Interviewer: Which surface of the target does this binder cover?

Designer: The target is the DNA polymerase beta domain region of a Fusobacteriaceae protein. The binder, an 83-residue minibinder, lies over a helix that mixes hydrophobic and charged side chains, and reaches the neighboring strand and acidic loops. All structures and outcomes here are model predictions, so experiments might show something different.

Interviewer: The target sequence is: MINLRKINLLRDKLQILYNAERVYVFGSYAWGEPTEDSDLDILVISNKFKELSLGKRIAKATDILFDLDFPVDLVVETSEEFNLSKNTRGSLESYVDSKGVVLHG

The starting binder is: SEERRERLKEALRRVYRDYVDSDDDEDERESFRRFVERVIRVLVEFRLRRVARLLQRALEEGPGSAGSQRYIFRIINRVPWRQ

That design is our first baseline. What happens when the binder's Asp24 changes to Arg?

Designer: Asp24, in the loop after helix 1, forms a salt bridge with the target's Lys56. The change is strongly disfavored by the calculation, and the model cannot place the variant with confidence. There are no reliable new contacts to read, but putting a positive charge beside a lysine plausibly turns attraction into repulsion.

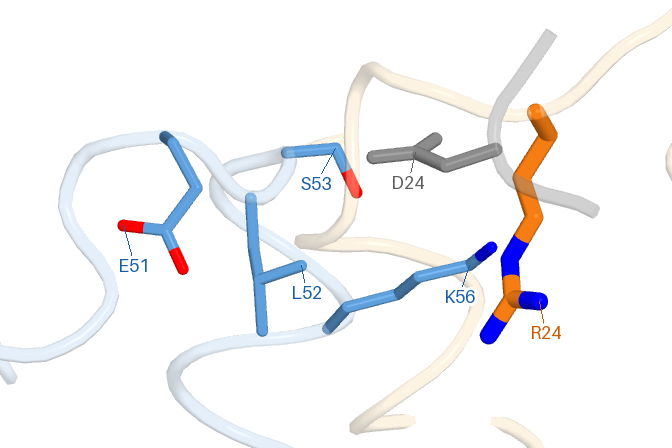
Asp24 to Arg, overlaid on the earlier design's pose near target Ser53 and Lys56, with the old side chain gray, the new one orange and target residues blue. The close-ups each come from a single predicted structure, whose polar contacts are dashed; the text goes by what most predictions agree on, which may be fewer bonds.

Interviewer: What about Phe73 to Asn?

Designer: Phe73, on binder helix 4, rests against the target's Gly55, Ile58 and Ala59. The variant is predicted to bind more weakly. Asn only grazes Ile58. Glycine and alanine leave room on a helix surface for a broad ring, and a small polar side chain probably cannot fill it.

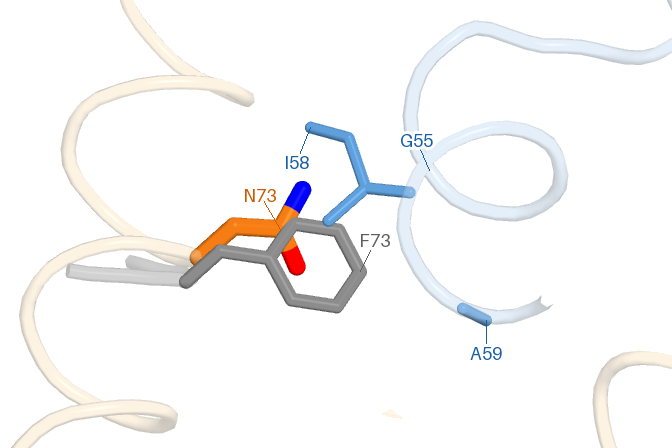
Phe73 to Asn, with target Gly55, Ile58 and Ala59.

Interviewer: And Val20 to Tyr?

Designer: Val20, on binder helix 1, touches the target's Ala59 and Lys60. The modelled interaction stays about the same, so the baseline stands. Tyr meets those same residues, which suggests there is room for a ring but little to gain from it.

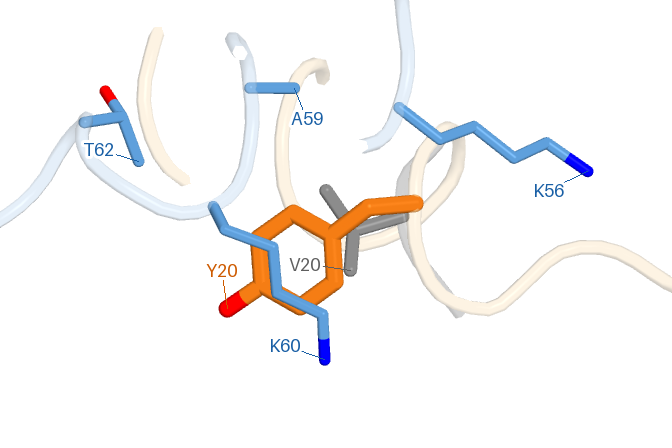
Val20 to Tyr, with target Lys56, Ala59, Lys60 and Thr62.

Interviewer: How does Leu12 to Met fare?

Designer: Leu12, earlier in that helix, leans on the target's Phe66. This change is predicted to be harmless, though not an improvement to keep. Met also reaches Phe66, and either hydrophobic chain seems an adequate partner for the ring.

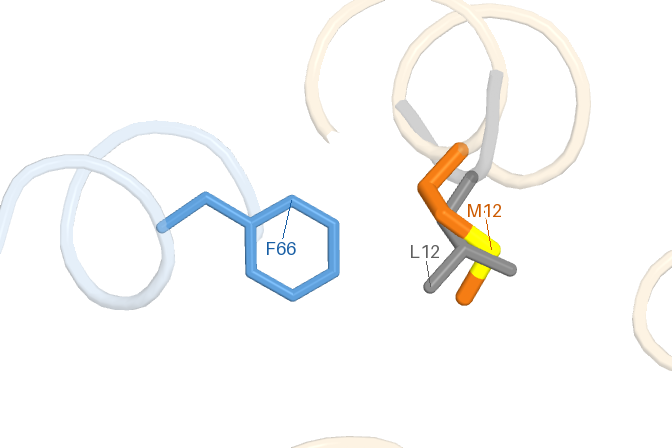
Leu12 to Met, with target Phe66.

Interviewer: What does Glu28 to Ala do?

Designer: Glu28, on binder helix 2, lies against the target's Ser53. By the score the variant is level with the baseline, and it is not adopted. Ala hardly reaches Ser53, while the binder's Asp24 gains a hydrogen bond to it. Either the original contact matters little or the new bond compensates.

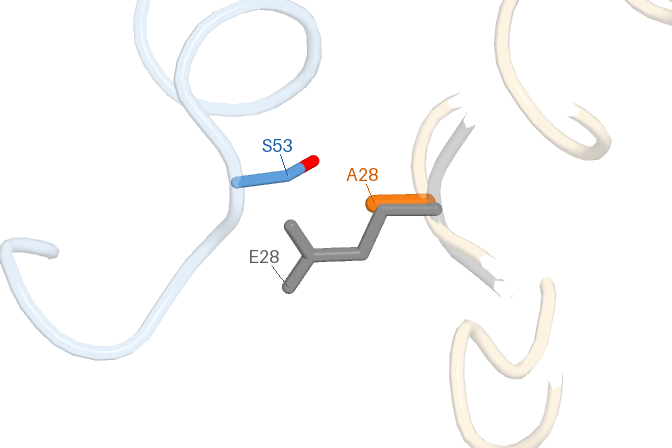
Glu28 to Ala, with target Ser53.

Interviewer: And the trial of Tyr19 to Glu?

Designer: Tyr19, on binder helix 1, covers the target's Gly55, Lys56 and Ala59 and hydrogen bonds to the Lys56 backbone. The modelled interaction gets much weaker. Glu makes a salt bridge with Lys56 but gives up the ring's contacts. On binder helix 4, Gln69 also loses its hydrogen bond to the target's Gly55, Arg70 leaves Val75, and Pro80 leaves Phe66. A charge pair apparently cannot replace nonpolar cover here.

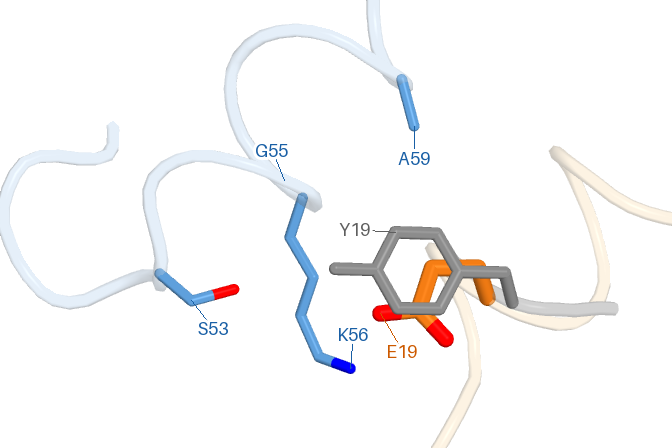
Tyr19 to Glu, with target Ser53, Gly55, Lys56 and Ala59.

Interviewer: What about Val20 to Leu?

Designer: The valine touches the target's Ala59 and Lys60, as before. This variant is predicted to bind more tightly and becomes the baseline. Leu keeps those contacts and adds Lys56. A lysine has a hydrocarbon stem beneath its charged tip, and Leu probably fits between the stems. Since Tyr brings no gain, shape seems to matter more than bulk.

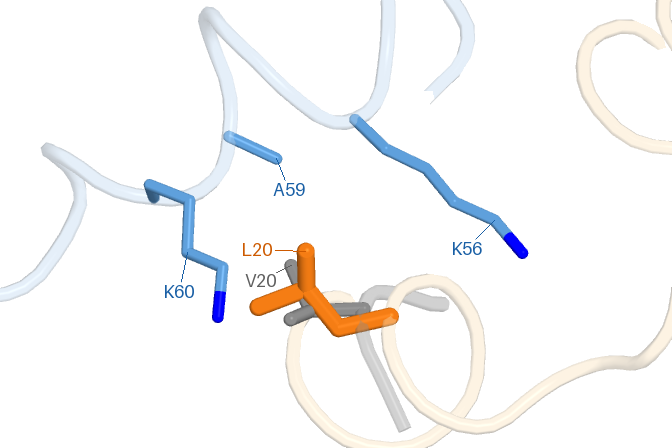
Val20 to Leu, with target Lys56, Ala59 and Lys60.

Interviewer: With Leu20 in place, how does Tyr19 to Met compare?

Designer: Tyr19 still spans the target's Gly55, Lys56 and Ala59, hydrogen bonding with Lys56. The variant is inferior by the score. Met retains only Gly55, and the binder's Ser22 and Gln69 lose hydrogen bonds to Lys56 and Gly55. Helix 4 gains some contacts and loses others. A slender, flexible chain may cover this patch less well than the ring.

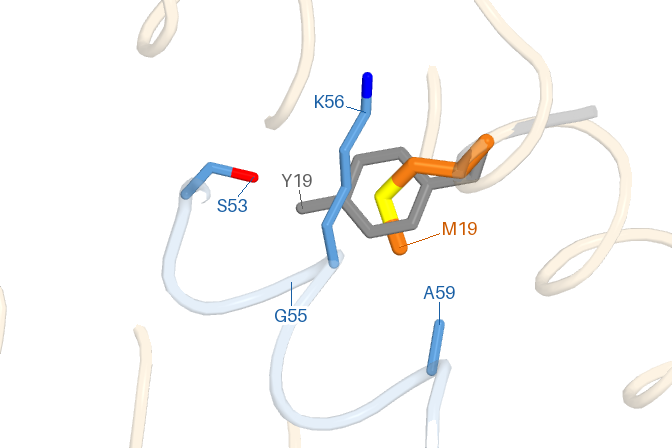
Tyr19 to Met, with target Ser53, Gly55, Lys56 and Ala59.

Interviewer: And Phe73 to Gln?

Designer: The binder's ring lies across the target's Gly55, Ile58 and Ala59. Replacing it is predicted to be harmful. Gln touches Gly55 and Ile58 and hydrogen bonds to the Gly55 backbone, but misses Ala59. Salt bridges rearrange elsewhere, and the binder's Tyr19 loses a hydrogen bond to the Lys56 backbone. Taken with Asn, this suggests that an amide is a poor substitute for a large hydrophobic face.

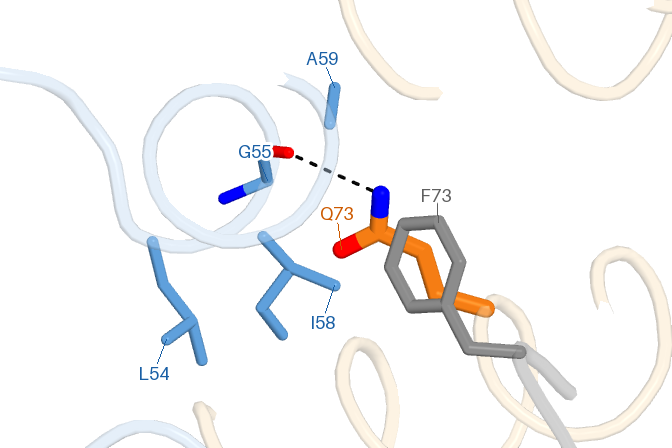
Phe73 to Gln, with target Leu54, Gly55, Ile58 and Ala59.

Interviewer: What happens with Tyr19 to Leu?

Designer: This again removes the ring from the target's Gly55, Lys56 and Ala59. Predicted binding is essentially unchanged, and the baseline keeps Tyr. Like Met, Leu touches only Gly55, and the same Ser22 and Gln69 hydrogen bonds disappear. However, the binder's Tyr16 gains contact with the target's Ile58, Arg70 with Leu54, and Lys9 with the Leu68 backbone. Those may compensate, though the contacts don't clearly explain why Leu fares better than Met.

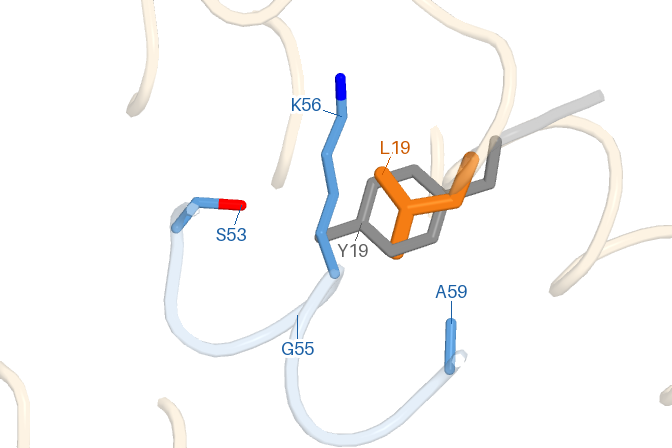
Tyr19 to Leu, with target Ser53, Gly55, Lys56 and Ala59.

Interviewer: How does Tyr19 to Glu go now that the baseline has Leu20?

Designer: The tyrosine's partners are still the target's Gly55, Lys56 and Ala59. This variant is predicted to bind far more weakly. Glu merely brushes Ser53, Gly55 and Lys56, this time without a salt bridge, and the binder's Gln69 again lets go of Gly55. Other polar contacts come and go. In both backgrounds, a charged group seems ill suited to this tight, largely nonpolar spot.

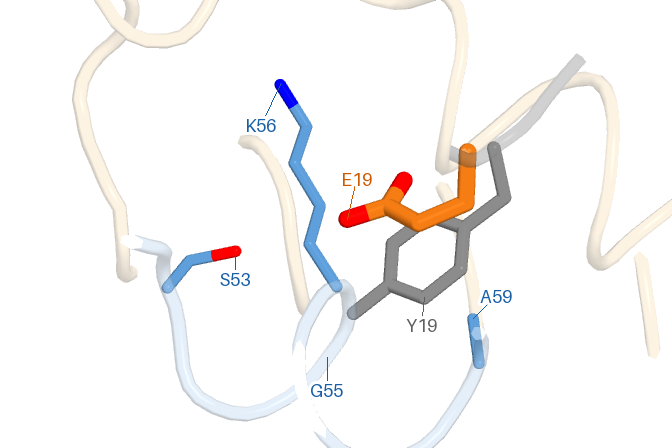
Tyr19 to Glu in the Leu20 design, with target Ser53, Gly55, Lys56 and Ala59.

Interviewer: What about Trp81 to Leu?

Designer: Trp81, at the end of binder helix 4, sits on the target loop of Leu68, Asp69, Phe70 and Pro71. The change is favored by the calculation and joins Leu20 in the baseline. Leu keeps Asp69, Phe70 and Pro71 but loses Leu68, while the binder's Arg74 takes over close contact with the target's Asp39 from Arg78. The contacts alone don't explain the gain. Perhaps a smaller hydrophobic side chain lets the helix end settle more comfortably.

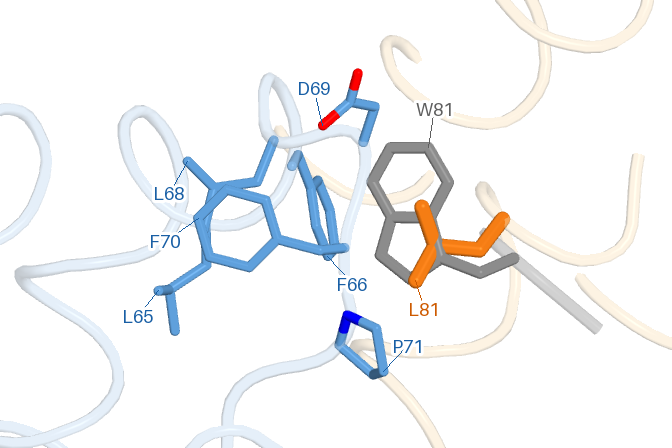
Trp81 to Leu, with target Leu65, Phe66, Leu68, Asp69, Phe70 and Pro71.

Interviewer: And Arg70 to Ile?

Designer: In this baseline Arg70, on binder helix 4, touches the target's Phe26 and Val75 and forms a salt bridge with Asp73. The modelled interaction gets neither stronger nor weaker, so Arg stays. Ile keeps only Val75, and the binder's Asp24 gains contact with the target's Lys56. The salt bridge may be worth little, as is common when water competes for the charges.

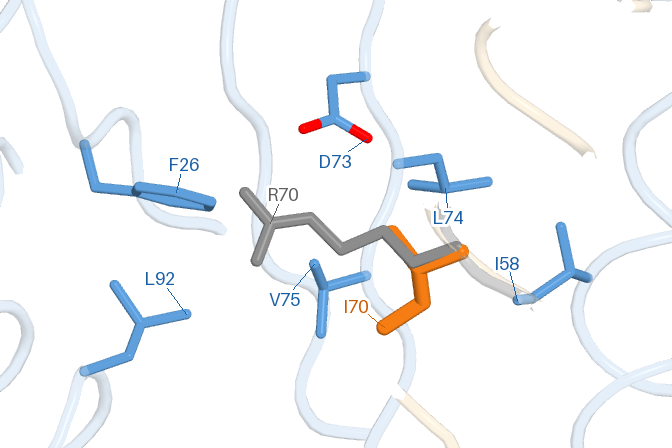
Arg70 to Ile, with target Phe26, Ile58, Asp73, Val75 and Leu92.

Interviewer: What does Tyr19 to Gln do?

Designer: It takes the ring off the target's Gly55, Lys56 and Ala59 and puts a neutral amide there. The variant is far inferior by the score. Gln makes only glancing contact with Lys56, and the binder's Phe73 slips off Ala59. So charge is unlikely to be Glu's whole problem: both polar replacements fare worse than either hydrophobic one.

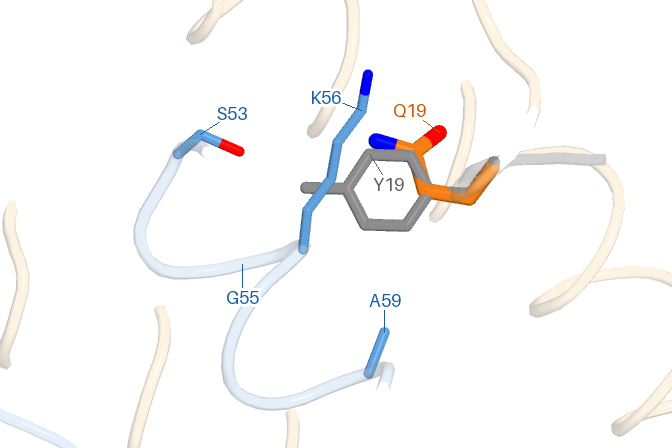
Tyr19 to Gln, with target Ser53, Gly55, Lys56 and Ala59.

Interviewer: How about Arg70 to Val?

Designer: Arg70 meets the target's Phe26, Asp73 and Val75, salt bridge included. Shortening it is predicted to be harmless, with no gain to carry forward. Val only skims Ile58, Asp73, Leu74 and Val75. Together with Ile, this implies that the position contributes little despite the arginine's reach.

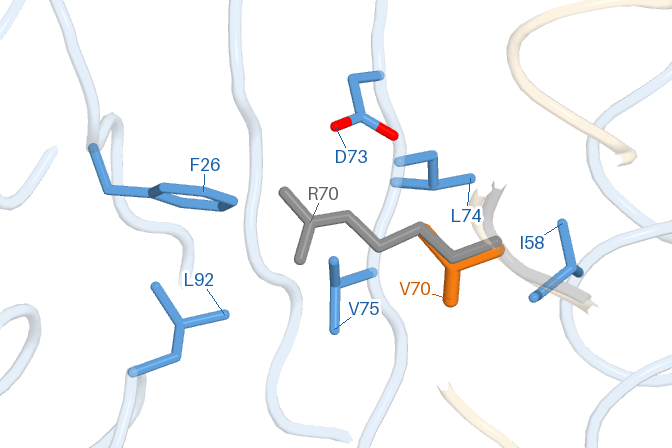
Arg70 to Val, with target Phe26, Ile58, Asp73, Leu74 and Val75.

Interviewer: And Leu20 to Asn?

Designer: The binder's Leu20 nestles among the target's Lys56, Ala59 and Lys60. With Asn, the modelled interaction gets weaker, so Leu stays. Asn has only faint contact with those residues. It resembles Leu in shape but is polar, which suggests that the site rewards hydrophobic surface despite the flanking charges.

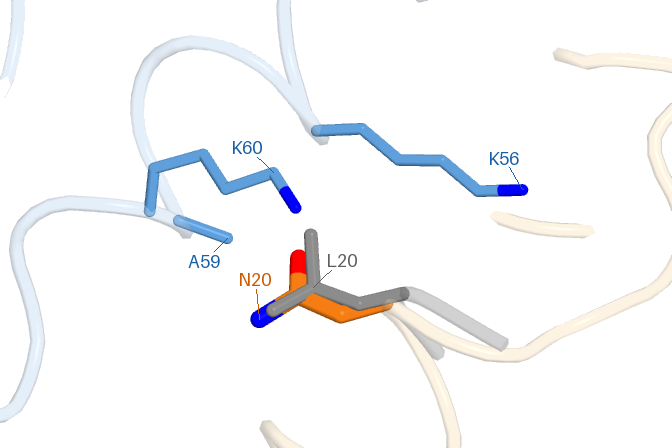
Leu20 to Asn, with target Lys56, Ala59 and Lys60.

Interviewer: Which design comes out best overall?

Designer: The one carrying Val20 to Leu and Trp81 to Leu. It is predicted to bind much more tightly than the starting design, and its interface is modelled with confidence.

Its sequence is: SEERRERLKEALRRVYRDYLDSDDDEDERESFRRFVERVIRVLVEFRLRRVARLLQRALEEGPGSAGSQRYIFRIINRVPLRQ

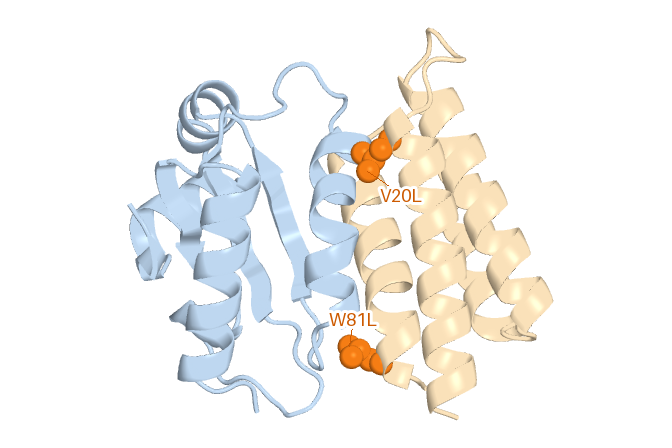
The whole final complex, with the target pale blue, the binder pale orange and the changed side chains, Leu20 and Leu81, as orange spheres.

Interviewer: So what does this target want from a binder?

Designer: The predictions favor hydrophobic cover over the target helix from Gly55 to Lys60. On the binder, that means Tyr or Leu at 19, Leu at 20 and Phe at 73. At 81, Leu is preferred to Trp against the loop around the target's Phe70. Leu or Met at 12 suits the target's Phe66. The binder's Tyr16 also lies on that ring, and Arg13 pairs with the target's Asp63 and Asp67, though no trial tests either. Binder positions 28 and 70 tolerate the smaller nonpolar residues tried.

The calculation disfavors Arg at binder position 24, beside the target's Lys56, and Met at 19. It also argues against polar side chains at 19, 20 and 73: where they offer a new salt bridge or hydrogen bond, it does not appear to repay the lost hydrophobic contact.